A binder for the DUF3263 domain-containing protein from Microbacterium has to cover a mostly helical site where nonpolar side chains lie among several arginines, a histidine and a glutamate. The chemical problem is to bury the greasy surface without leaving charged groups cut off from both water and partners. All structures and binding effects described here come from computation, with nothing measured.

Target sequence: MSTVGTGELLDFERAWPRHSGAKEVAIRAHGLTPARYYVLLRRAAVSHEGQAHDAVTAHRIIRLRRS

Starting minibinder, 90 residues: MVFLYFYTINRRVRRKVRRFRSSRGPSLFDLLFLSEKLQEAIIYNEFIIFDLEDPVERRQARRKIRRYKRVLRRVERLIDRKRRRRRRRR

The binder meets the site mainly through its second helix. Each round makes one or more substitutions in the baseline, the best design so far, and is judged against it.

Round 1 pairs I43T with Y44L. Binder I43 rests against target Y38, V39 and R42, while binder Y44 hydrogen-bonds to target E24 and touches P34, A35 and Y38. The binder bearing both substitutions is predicted to underperform the baseline, and no reliable bound structure emerges. Leucine cannot make the hydrogen bond and threonine brings a hydroxyl into a largely nonpolar contact, so either could be responsible.

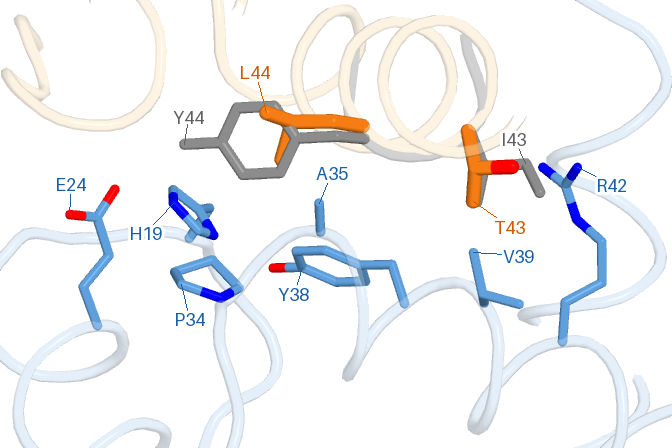
I43T and Y44L near target E24, P34, Y38 and V39, with old side chains in gray, new ones in orange and target residues in blue. Throughout, dashed lines are the polar contacts of just the one model drawn; the text follows the consensus of the predictions, so the two can differ.

Round 2 combines F47Y and D51E. Binder F47 sits among target Y38, L41, I61 and L64; binder D51 touches target R18 and H19 and hydrogen-bonds to the H19 backbone. Under this pair, predicted affinity moves sharply downward, leaving the binding geometry uncertain. A hydroxyl may be costly to bury in the hydrophobic cluster, and the longer acid may overshoot its backbone partner.

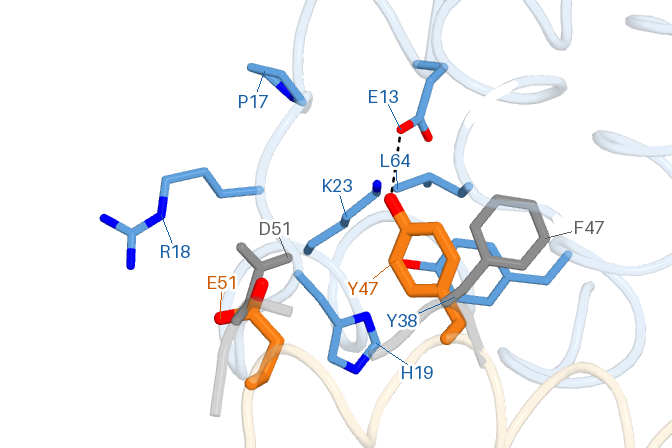
F47Y and D51E with target R18, H19, Y38 and L64.

Round 3 makes E40Y, replacing a binder glutamate that leans on target V39. As a result, modelled affinity toward the target is lost. The tyrosine cannot be placed with confidence, but removing a negative charge near target R36 is a plausible cause, as is the added bulk.

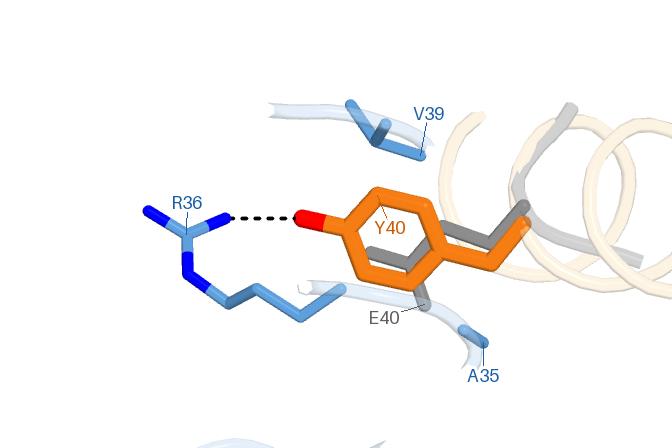
E40Y beside target A35, R36 and V39.

Round 4 joins I43V to F47Y, altering the binder's contacts with target Y38, V39 and R42 and with the cluster around target L41, I61 and L64. The computed verdict is detrimental. There is no dependable structure to inspect, though suspicion falls on the tyrosine hydroxyl, which this variant shares with round 2.

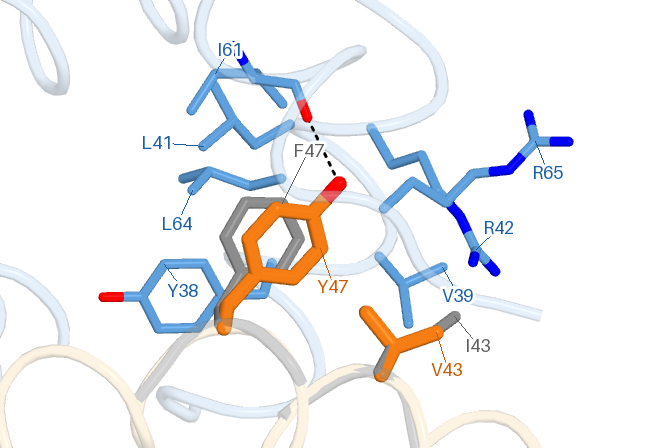
I43V and F47Y among target Y38, V39, L41, R42, I61 and L64.

Round 5 tries E40R, reversing the charge of the binder residue next to target V39. The binder bearing it is predicted to fall far short of the baseline, and its placement is unresolved. Repulsion from target R36 is a reasonable inference, particularly for a binder already rich in arginine.

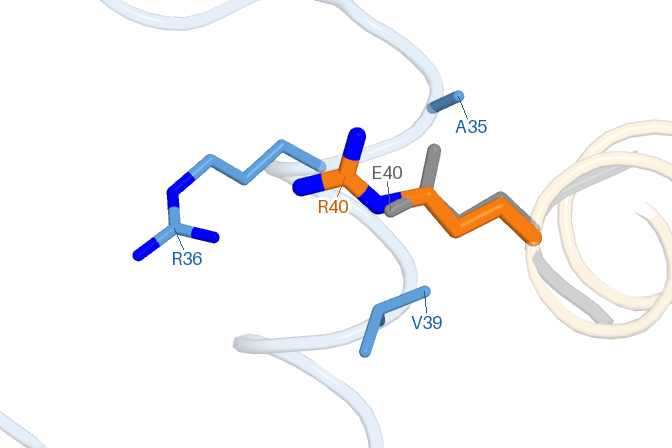
E40R beside target A35, R36 and V39.

Round 6 brings together Y44F, F47M and D51E. In the baseline, binder Y44 and D51 hydrogen-bond to target E24 and H19 respectively, and binder F47 occupies the hydrophobic cluster. Under these substitutions, expected affinity drops steeply, with no trustworthy model of the complex. The missing hydroxyl, the missing ring and the lengthened acid could each contribute.

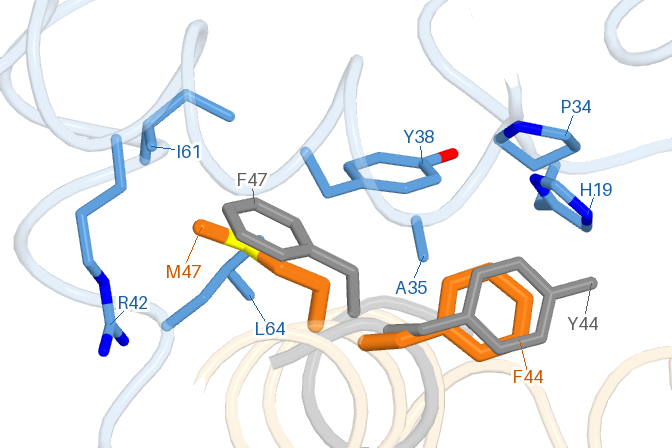
Y44F and F47M with target P34, A35, Y38, I61 and L64.

Round 7 makes F47V alone, at the binder ring that touches target Y38, L41, I61 and L64. A great deal of predicted affinity is lost as a result. The new contacts are uncertain, but valine is probably too short to span these residues, which suggests that being nonpolar is not enough here.

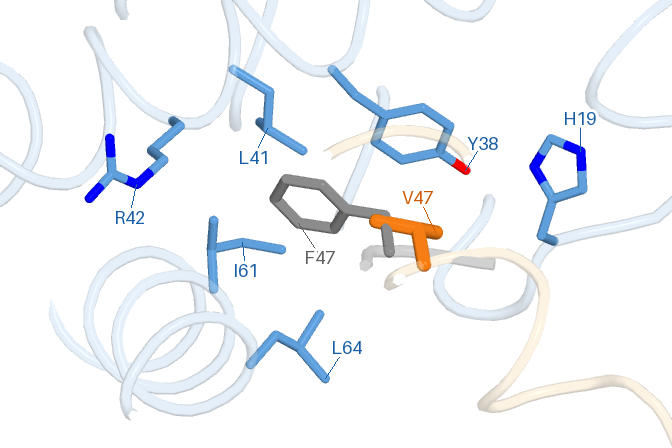
F47V facing target Y38, L41, I61 and L64.

Round 8 introduces V2N, I43L and E57D. Of these binder residues, only I43 has steady partners, target Y38, V39 and R42. The modelled verdict on the variant is unfavorable. Binder L43 keeps target V39 and R42 and reaches R65, but lets go of Y38. Moving the side chain's branch outward may spoil the fit, although the other two substitutions cannot be excluded.

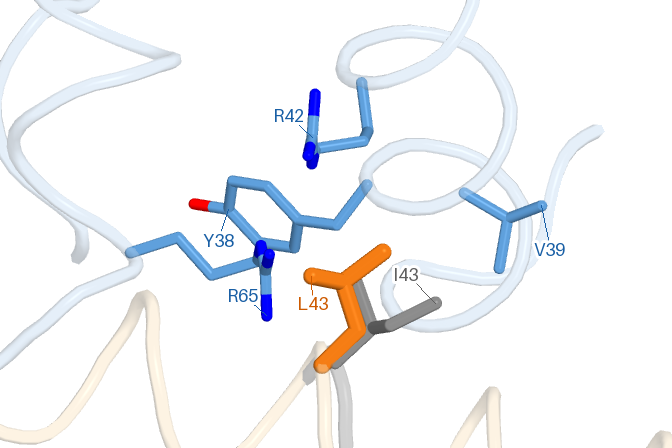
I43L with target Y38, V39, R42 and R65.

Round 9 tests I43V by itself, trimming one carbon from the binder side chain that meets target Y38, V39 and R42. The binder bearing it is predicted to outperform the baseline, and I43V is carried forward. Valine keeps the same partners, so the contacts do not explain the gain; the smaller beta-branched shape may simply fit more easily. This also points to F47Y as the likely liability in round 4.

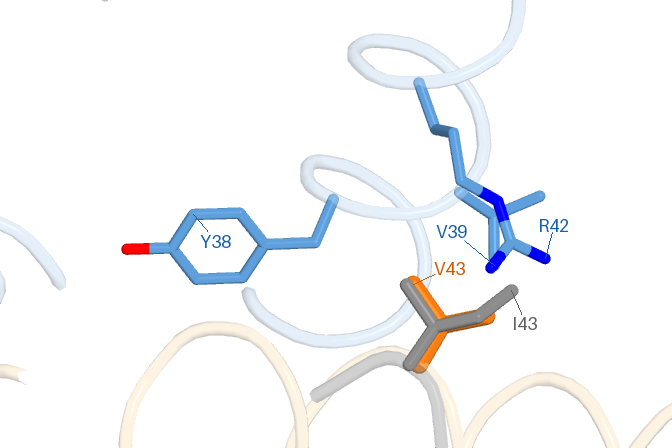
I43V against target Y38, V39 and R42.

Round 10 pairs D51Y with E53P. Binder D51 touches target R18 and H19 and bonds to the H19 backbone. Binder E53, a loop residue that pairs with target R18 in the starting design, has no steady contact in this baseline. Under the pair, computed affinity moves upward, and both substitutions are kept.

Binder Y51 lies against target R18 and H19 without the hydrogen bond, and P53 has no lasting partner. Elsewhere, binder Y5 gains target P34, while binder Y44 loses target Y38 and binder F47 loses target L41. An aromatic face may suit the flat arginine and histidine groups, and proline may stiffen the loop, but neither effect is isolated.

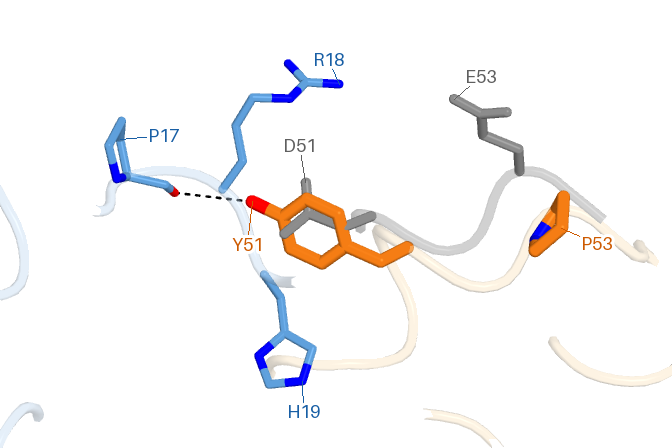
D51Y and E53P near target P17, R18 and H19.

Round 11 combines V43L and I48V. Binder V43 now touches target Y38 and V39, and binder I48 touches target H19. As a result of the pair, much of the expected affinity is lost, and the bound arrangement is unclear. Leucine at binder position 43 recalls round 8, making it the likelier cause.

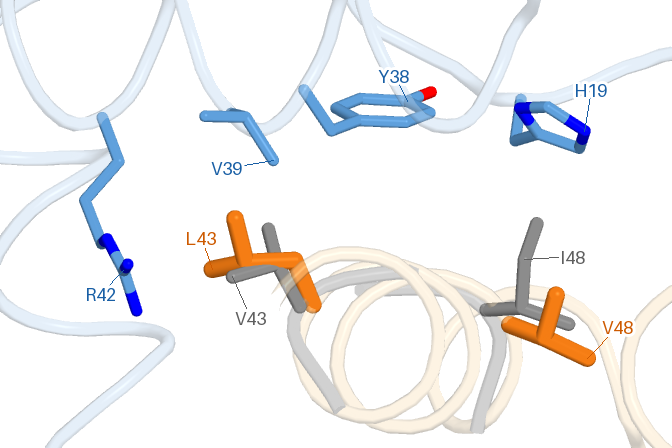
V43L and I48V, laid onto the earlier design's pose, with target H19, Y38, V39 and R42.

Round 12 makes E40T, where the binder glutamate now contacts target A35 and V39. The predicted verdict is strongly detrimental, with no reliable placement. Aromatic, positive and small polar replacements have all fared badly, so loss of the carboxylate near target R36 is the simplest shared explanation.

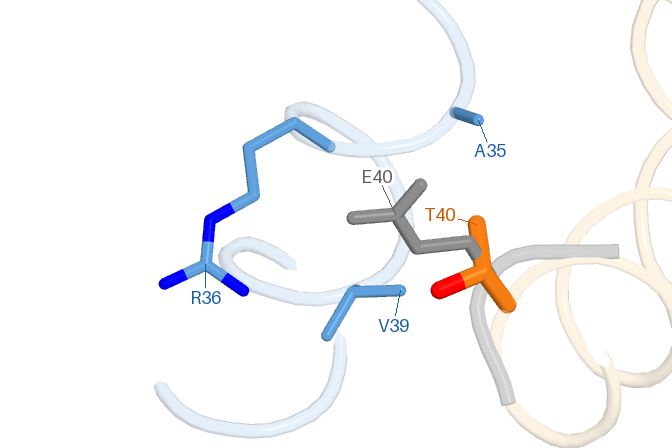
E40T beside target A35, R36 and V39.

Round 13 makes Y5W in the binder's first helix, where tyrosine rests on target P34 and A35. The binder bearing it is computed to underperform the baseline by a wide margin. Its contacts cannot be assigned, but the larger indole may not fit against the start of this target helix.

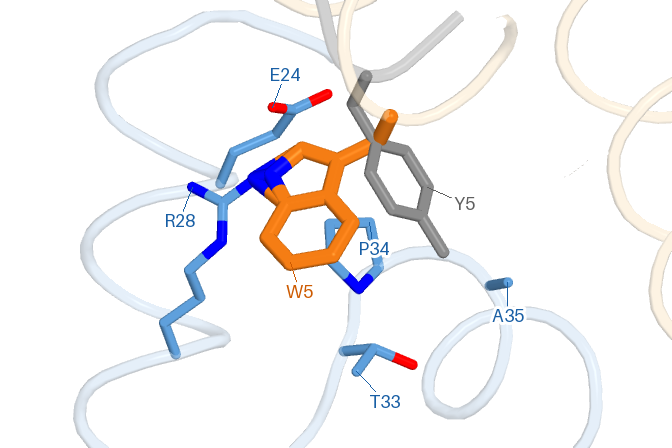
Y5W near target E24, R28, T33, P34 and A35.

Round 14 tests V43L alone, at the binder's contact with target Y38 and V39. Under it, modelled affinity moves far downward, and no convincing complex results. Leucine is thus enough for a large predicted loss without I48V. Because its isomer isoleucine is accommodated in the starting design, shape probably matters more than volume.

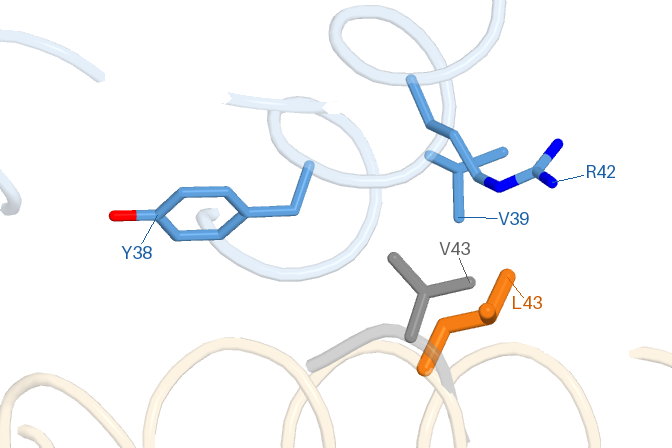
V43L against target Y38, V39 and R42.

Round 15 pairs Q39E with R67V. Binder Q39 only grazes target V39, and binder R67, in the third helix, has no steady partner on the target. The result is a large loss of predicted affinity. Neither new residue makes a lasting contact, and binder Y5 comes away from target P34 and A35. The binder's helices may shift, but local contacts do not account for the outcome.

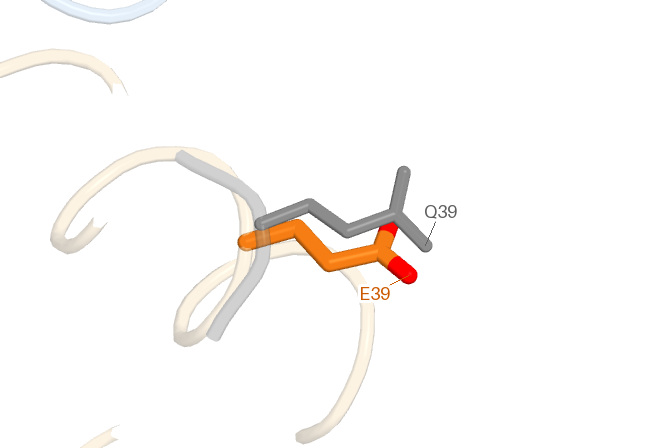
Q39E, with no target residue close enough to be drawn.

Round 16 combines D30A, Q39E and I48V. Binder D30 has no steady target contact, Q39 brushes target V39, and I48 lies on target H19. The computed verdict is beneficial, and all three are carried forward. Binder E39 now presses on target V39 and forms a salt bridge with target R43, V48 retains target H19, and A30 remains without a partner. Binder E40 also gains a salt bridge to target R36, and binder F47 recovers target L41.

Better charge pairing is a plausible reason. However, Q39E and I48V each appear in an earlier losing variant, so the credit belongs to the combination.

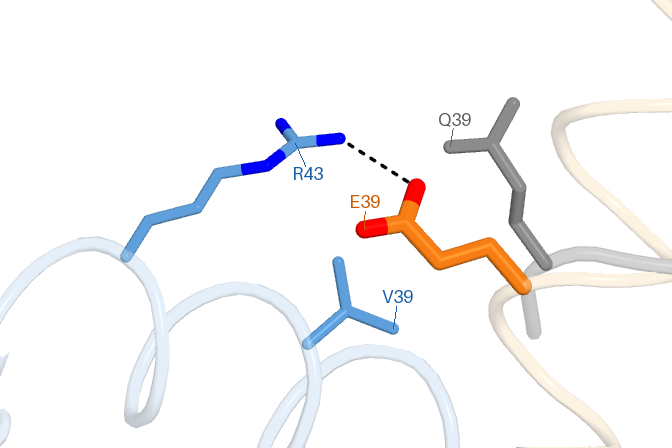
Q39E with target V39 and R43.

The best design overall is that of round 16, which carries D30A, Q39E, I43V, I48V, D51Y and E53P and is predicted to bind far better than the start, with a confidently modelled interface.

Final sequence: MVFLYFYTINRRVRRKVRRFRSSRGPSLFALLFLSEKLEEAIVYNEFVIFYLPDPVERRQARRKIRRYKRVLRRVERLIDRKRRRRRRRR

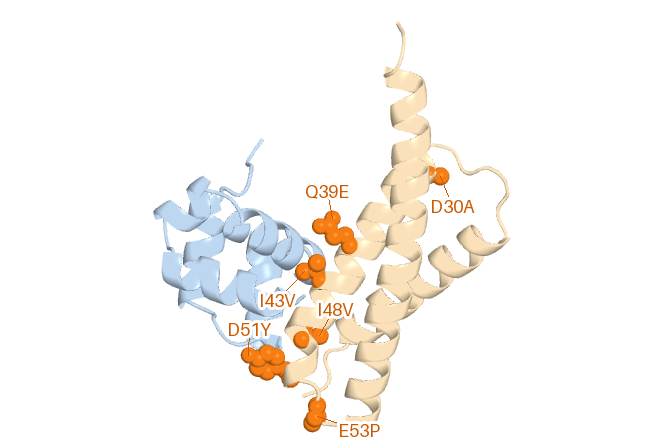
The whole final complex, with the target in pale blue, the binder in pale orange and side chains that differ from the start as orange spheres.

For this target, the predictions favor a closely fitted nonpolar center bordered by acids. At the center, they favor phenylalanine at binder position 47 against target Y38, L41, I61 and L64, and a small beta-branched valine at 43 against target Y38, V39 and R42. Binder tyrosines at 5 and 44 cover target P34 and A35, with Y44 also bonding to target E24. Binder F3, V48 and Y51 cover the target loop around H19, though the latter two are supported only in combinations. Around these, binder E36 and E40 pair with target R36, binder E39 with target R43, and binder E46 with target R42; among these acids, only E40 is tested alone.

The predictions argue against replacing binder E40, placing leucine at 43, shrinking F47 to valine or enlarging Y5 to tryptophan. Less directly, they also discourage adding a hydroxyl at binder position 47 or removing the one at 44.